# A minibinder for a MerR-type domain from Embleya scabrispora

The target is an HTH merR-type domain-containing protein from Embleya scabrispora, and the sequence here may cover just one domain.

Target sequence: MLDVAAVARRLGVGPRTVLVYHNRAKVYRREHGIAPGSPQVPGVLPEPDAVLGTRPCWYPSTIEEYIANRPGAGTGGGRPWGTRGD

The binder is a helical miniprotein of 74 residues.

Starting sequence: MRLSKKEVKAYSKEMVDLLKDAKKNGGKFSKKDFKRMDHILGIFAMAPNGPKAMDKFLDNLPKDLKAILFNALQ

Backbone model:
């Protein structure tokens, strides 16, 4: 439902930034052995809900969850790569 | 937590330095440098102002270094 451009608009960034996050997220899942359908990892762009040809797409709810999972609101939520935030 | 302007500048410079080092090594990162790059990308992914900071970083990133970044993430 949301392509890269639509996700970029929701995040307030250019599509290039979303592509970086998408590609990084693929590497992250491969390196950590994260199976398809696993719960979202905070700060890791979720696996696309569909791929139309070569274009990744996400349901709006998937992206809203991703946005909500970012722990930058001072909650102390998960730090993806060893950052404490203190 | 929000990144200060000073933190954004420092992380962005470190990213450029990591990419320049990769360029000297045939476009490849050592395992240590890749983990450091990934760590910084994670900071920009997690901070409330991180996505915008990443966007500005990419806008200002030289074309050859940008290509190295995208290639490393394939």
């Amino acid at each position: 439902m949301l392509d890269v451009a639509a996700v970029a608009r929701r995040l307030g960034v250019g599509p290039r930034t979303v592509l970086v996050y998408h590609n990084r997220a693929k590497v992250y899942r491969r390196e950590h052995g994260i199976a398809p359908g696993s719960p979202q990892v905070p700060g890791v762009l979720p696996e696309p809900d569909a791929v139309l040809g070569t274009r990744p797409c996400w349901y709006p709810s998937t992206i809203e969850e991703y946005i909500a999972n970012r722990p930058g609101a001072g909650t102390g939520g998960g730090r993806p790569w060893g950052t404490r935030g203190d | 937590m929000r990144l200060s302007k000073k933190e954004v500048k420092a992380y962005s410079k470190e990213m450029v330095d990591l990419l320049k080092d990769a360029k000297k090594n045939g476009g490849k990162f050592s395992k240590k440098d890749f983990k450091r790059m990934d760590h910084i990308l994670g900071i920009f992914a997690m901070a409330p102002n991180g996505p915008k900071a990443m966007d500005k970083f990419l806008d200002n990133l030289p074309k050859d270094l940008k290509a190295i970044l995208f290639n490393a993430l394939q």

The site centres on the target helix bearing R16, T17, L19, V20, Y21, N23, R24 and V27. Nearby lie the target loops G12 to G14 and G43 to L45, along with Y66 and P71. Binder helices 2, 3 and 4 face this surface.

All structures and binding outcomes here are predictions, with no affinity measurements behind them. Each mutant is compared with the parent sequence, meaning the best design up to that point.

## Helix 3 and the region around target T17

The first substitution is L to F at position 58, where the binder's leucine rests against target R16, T17 and V20. By the model, this mutant is less likely to bind. It has no reliable placement on the target, and one inference is that a rigid aromatic ring fits poorly in the leucine's space.

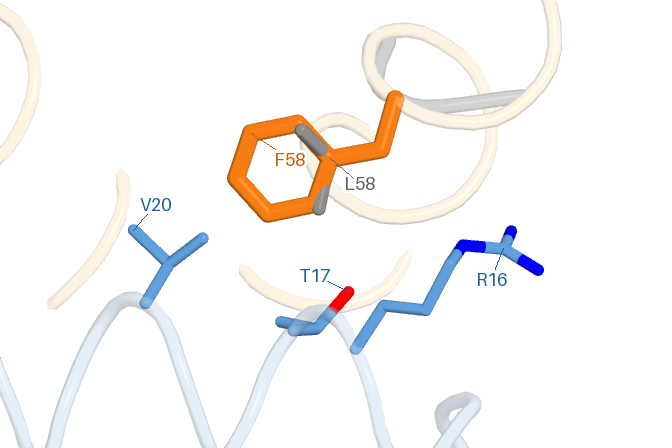
L to F at position 58, overlaid on the parent's pose, with the old side chain gray, the new one orange and target R16, T17 and V20 blue. Dashes in these pictures mark polar contacts in a single prediction; the description keeps to bonds found in a majority of the models.

Next comes D to E at position 55. The aspartate touches target V13 and hydrogen bonds to T17 and the G14 backbone. The model rates binding as less likely and cannot settle on a complex. Glutamate keeps the charge, so its extra methylene may carry the carboxylate past these partners.

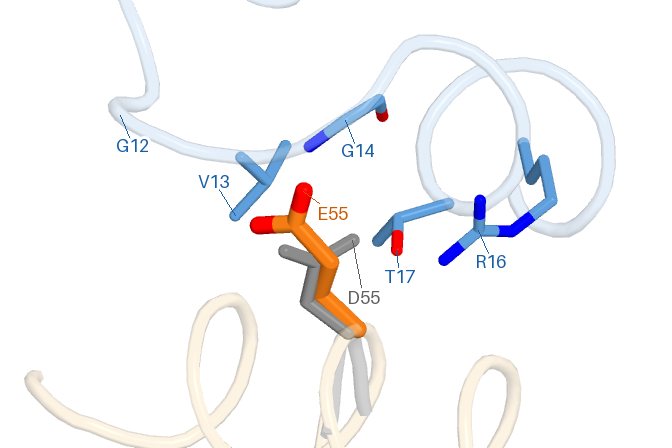
D to E at position 55, overlaid on the parent's pose, with target G12, V13, G14, R16 and T17.

## The edge near target N23 and V27

In helix 4, L to Y at position 73 replaces a leucine lying against target N23. The modelled chance of binding is about the same, and the parent sequence stays. Tyrosine reaches target R24 and V27 as well as N23, and binder D38 gains a backbone hydrogen bond with R24. A wider footprint need not improve a design.

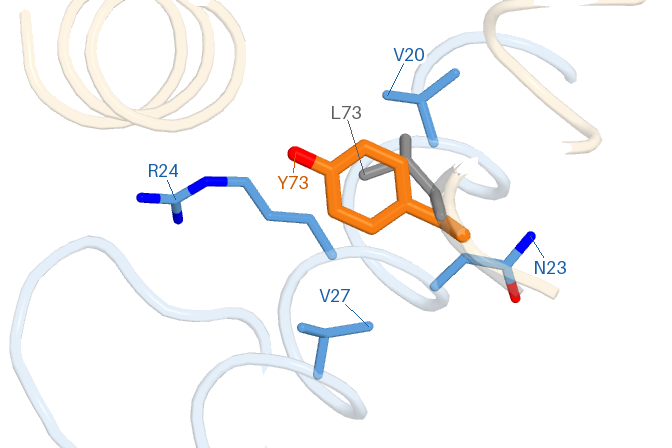
L to Y at position 73, with target V20, N23, R24 and V27.

Q to P at position 74 alters the binder's C-terminal residue, which has no lasting contact with the target. Binding becomes less likely in the model, and no dependable pose emerges. Direct contacts do not explain this, though proline might disturb the end of helix 4.

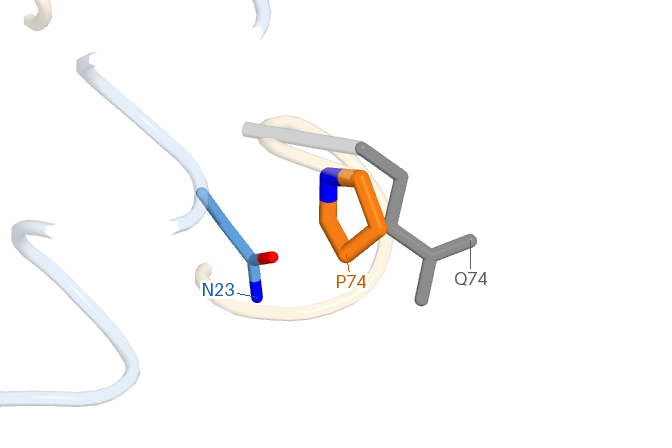
Q to P at position 74, with target N23.

In helix 2, F to V at position 34 removes a ring that leans on target V27. The mutant is predicted to be less likely to bind. Its placement is uncertain, but valine, although hydrophobic, is probably too short to bridge the same gap.

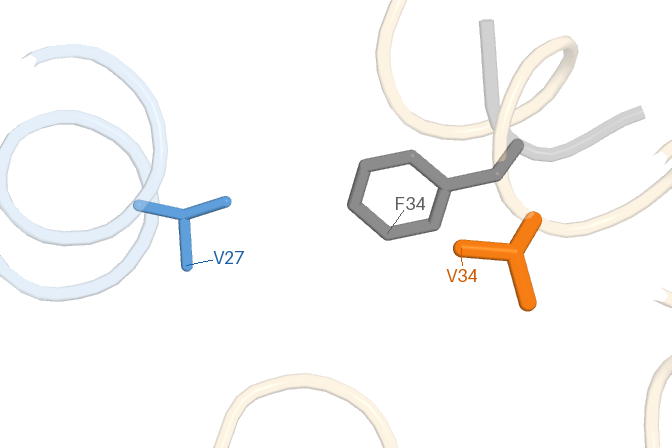
F to V at position 34, with target V27.

## Helix 3 along target V13 to V20

D to Q at position 55 again replaces the aspartate that hydrogen bonds to target G14 and T17. The model finds this mutant less likely to bind and offers no trustworthy arrangement. Glutamine and glutamate differ in charge but both are longer than aspartate, which suggests that short reach matters here.

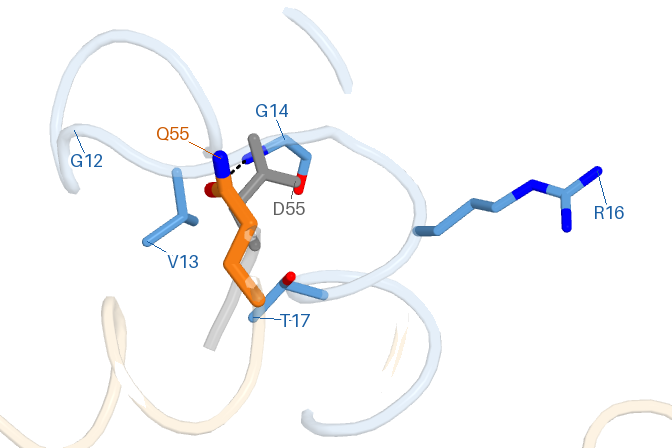
D to Q at position 55, with target G12, V13, G14, R16 and T17.

With L to S at position 58, a small polar residue replaces the leucine covering target R16, T17 and V20. Binding is less likely, by the model, and the complex is poorly defined. Serine presumably leaves nonpolar surface uncovered. Together with the phenylalanine result, this points to a preference for a medium-sized aliphatic side chain.

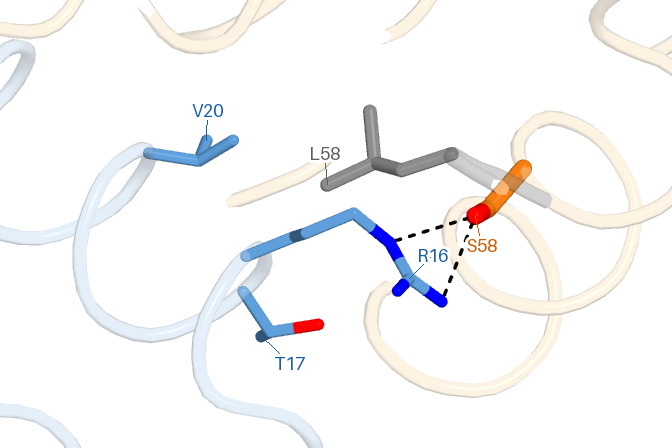
L to S at position 58, with target R16, T17 and V20.

## Helix 2 and target Y21 and R24

A to E at position 45 changes an alanine that sits against target Y21. By the model, the mutant is more likely to bind, and it becomes the parent sequence. Glutamate touches target Y21, G43 and Y66, forms a salt bridge with R24, and hydrogen bonds to Y66 and the backbone of target L45. Binder P51 loses contact with Y21. The carboxylate seems to outweigh that loss by reaching polar partners unavailable to alanine.

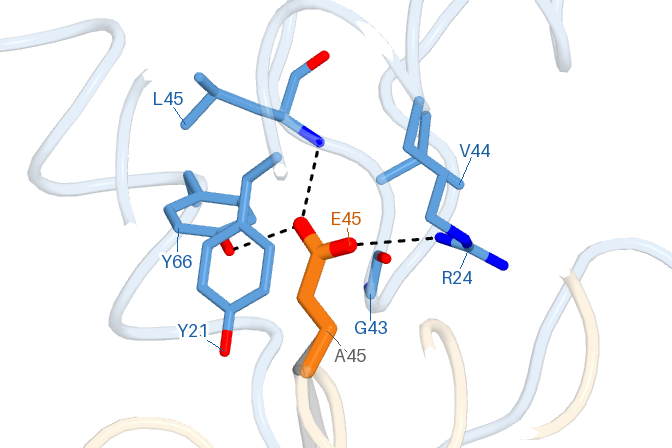
A to E at position 45, with target Y21, R24, G43, V44, L45 and Y66.

On this new parent, D to M at position 38 replaces an aspartate that has a salt bridge and a backbone hydrogen bond with target R24. The model makes binding less likely. The binder adopts a different pose, in which methionine has no consistent target contact. In this sequence background, the aspartate may help hold the binder's orientation.

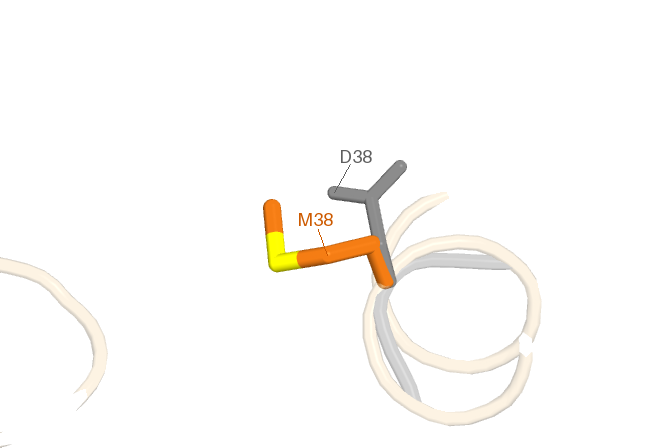
D to M at position 38, with the parent binder overlaid on the new pose and no target residue near enough to draw.

F to M at position 44 changes a residue linked to target Y21 by a backbone hydrogen bond. This mutant is about as likely to bind as its parent, by the model, and is not carried forward. Methionine only grazes Y21, and binder M54 loses contact with target V20. Those losses appear tolerable here.

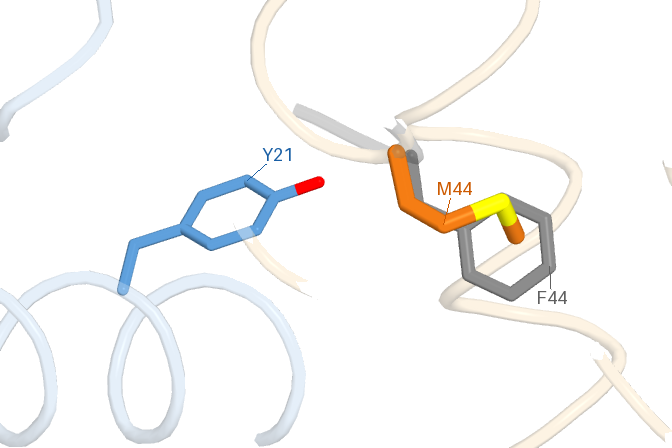
F to M at position 44, with target Y21.

## The flanks at target N23 and G12

L to M at position 73 revisits the leucine beside target N23. The prediction is that the mutant is less likely to bind. Methionine touches target N23 and R24, while binder L41 loses its contact with R24. Elsewhere, binder P51 regains target Y21 and binder D59 forms a salt bridge with target R16. These mixed changes reveal no clear cause.

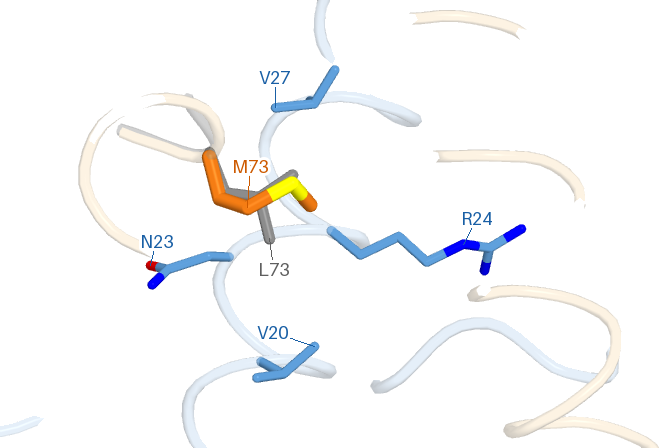
L to M at position 73, with target V20, N23, R24 and V27.

K to S at position 52 shortens a helix 3 lysine that only brushes target G12 and V13. Binding is less likely in the model. Serine still skims V13, but binder E45 loses its contact with target G43 and its hydrogen bond to target L45, and binder M54 leaves target Y21. The cost may therefore arise indirectly, from how the binder sits.

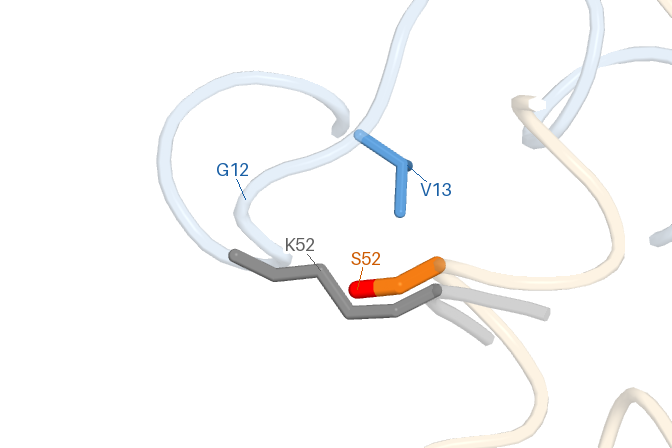
K to S at position 52, with target G12 and V13.

L to I at position 73 swaps the leucine against target N23 for its isomer. The model judges this mutant less likely to bind. Isoleucine touches target V20 and N23, but binder F44 loses its hydrogen bond with target Y21, and binder E45 loses target G43 and L45. The altered branching may shift the binder at the expense of helix 2.

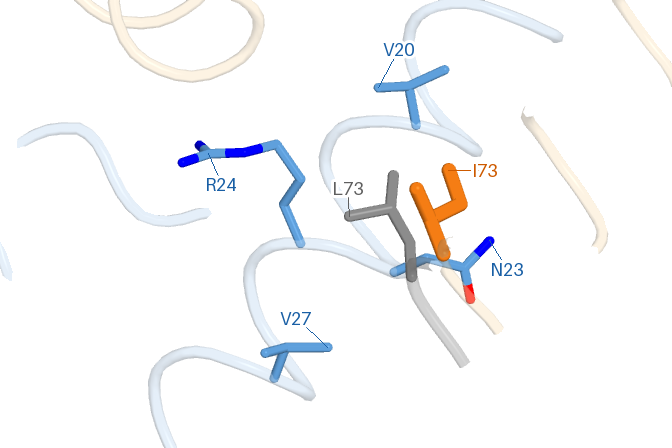
L to I at position 73, with target V20, N23, R24 and V27.

## In and around the centre of the interface

E to M at position 45 replaces the glutamate that engages target Y21, R24, G43, L45 and Y66. By the model, binding becomes less likely. Methionine lies against Y21 and R24 without the salt bridge or hydrogen bonds, while binder L73 gains target V20. Since the two side chains have similar reach, glutamate's advantage probably lies in its carboxylate.

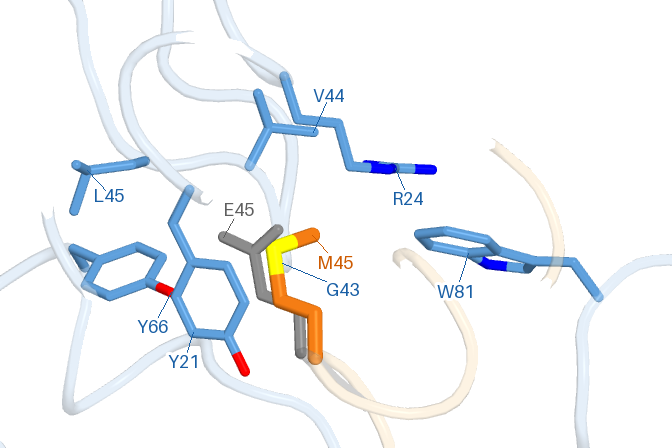
E to M at position 45, with target Y21, R24, G43, V44, L45, Y66 and W81.

A to I at position 72 enlarges a helix 4 residue with no regular target partner. This mutant is less likely to bind, according to the model. Isoleucine finds no partner either. Binder L73 gains target V20 as binder M54 loses it, and the hydrogen bonds from binder F44 to target Y21 and binder E45 to target L45 disappear. The added bulk may alter how the binder's helices fit together.

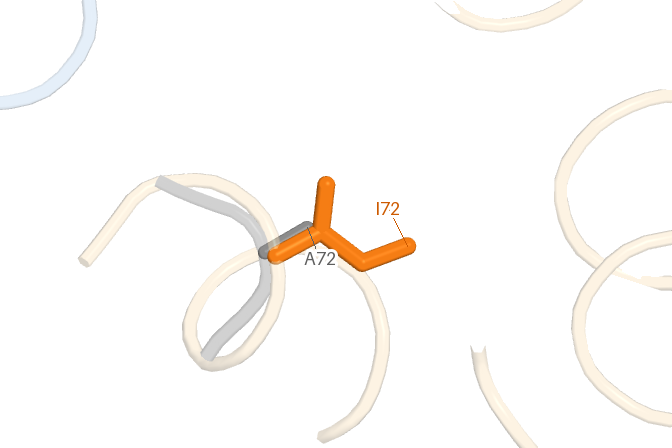
A to I at position 72, with no target residue near enough to draw.

M to Y at position 54 replaces a helix 3 methionine nestled against target T17, V20 and Y21. The model finds the mutant far less likely to bind and yields no credible complex. A flexible methionine can presumably follow this surface in a way that a bulky, rigid tyrosine cannot.

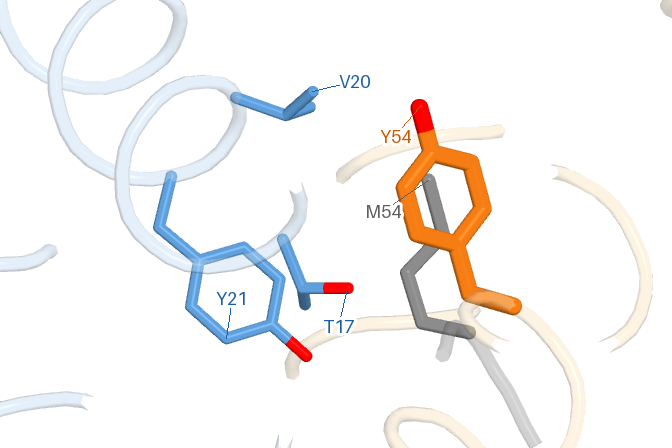
M to Y at position 54, with target T17, V20 and Y21.

## The target arginines R16 and R24

K to V at position 66 removes a helix 4 lysine whose positive charge lies near target R16. The mutant is more likely to bind, by the model, and becomes the parent sequence, with E45 retained. Valine makes only glancing contact with R16, while binder D59 gains a salt bridge to that arginine and binder E45 loses contact with target G43. Relief of charge repulsion is the likely reason, since the same salt bridge was not enough to help the M73 mutant.

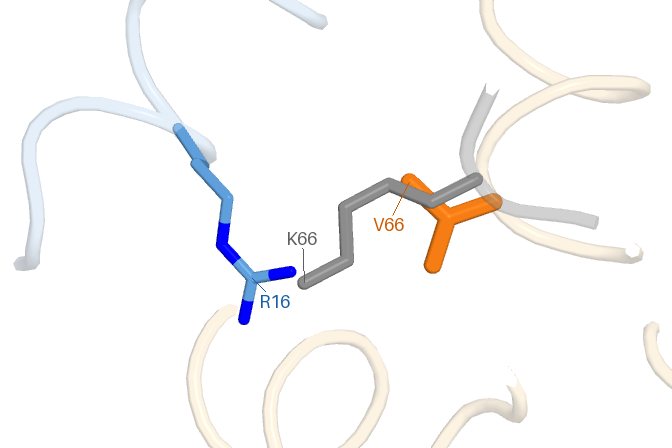
K to V at position 66, with target R16.

D to M at position 38 is now made in the parent carrying E45 and V66, again replacing the aspartate with its salt bridge and backbone hydrogen bond to target R24. The model rates this mutant more likely to bind, and it becomes the parent sequence. Methionine lies across target R24 and V27. Binder E45 regains target G43, binder K52 hydrogen bonds to the target G12 backbone, and binder L41 loses R24.

The same substitution was unfavorable earlier, and the two parents differ only at position 66. Perhaps, with the repulsion near R16 gone, the binder no longer needs D38 to hold its orientation and can benefit from nonpolar contact there.

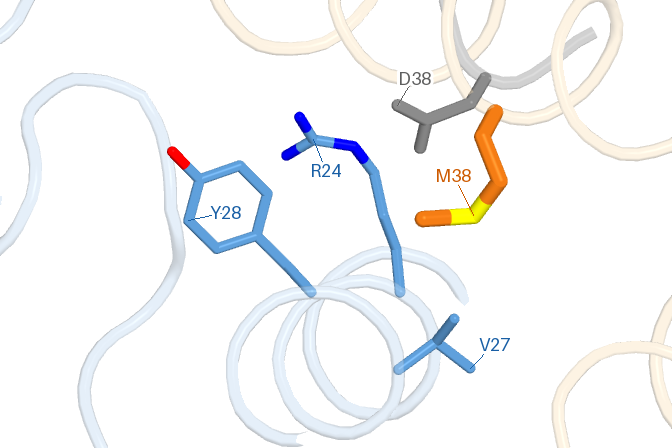
D to M at position 38, with target R24, V27 and Y28.

## The interface as a whole

The best design combines A to E at position 45, K to V at position 66 and D to M at position 38. By the model, it is far more likely to bind than the starting design, and its interface is predicted with confidence.

Final sequence: MRLSKKEVKAYSKEMVDLLKDAKKNGGKFSKKDFKRMMHILGIFEMAPNGPKAMDKFLDNLPKDLVAILFNALQ

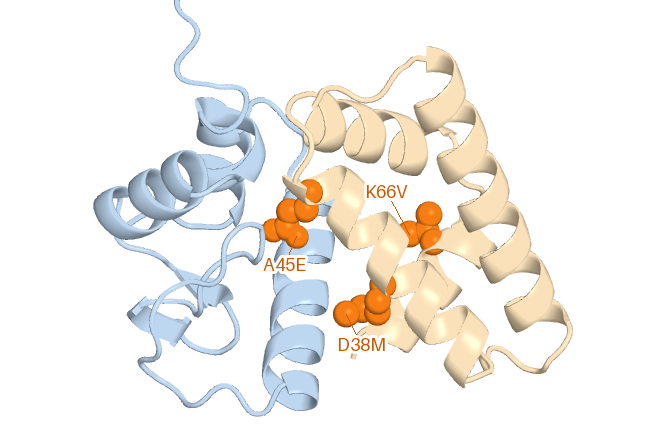
The final complex, with the target pale blue, the binder pale orange and the side chains that differ from the start shown as orange spheres.

The predictions favor a hydrophobic face along the target helix. Binder M54 and L58 cover target T17 and V20, and flexible or aliphatic side chains of this size fare better than the aromatic replacements tried. Position 34 favors phenylalanine over valine against target V27. At position 73, leucine or tyrosine suits target N23, whereas methionine and isoleucine fall short of leucine. Binder L41, M46 and F70 also make nonpolar contacts, but their importance is untested.

Around that face, the predictions favor precisely placed acids: a short aspartate at position 55 for target G14 and T17, and a longer glutamate at position 45 for target R24, L45 and Y66. Near target R16, they favor neutral valine at binder position 66, with D59 pairing with the arginine. Methionine at position 38 is favored only once that valine is present. The changes to avoid, by the model, are positive charge at position 66, longer side chains at 55, serine at 52 or 58, isoleucine at 72 and proline at 74.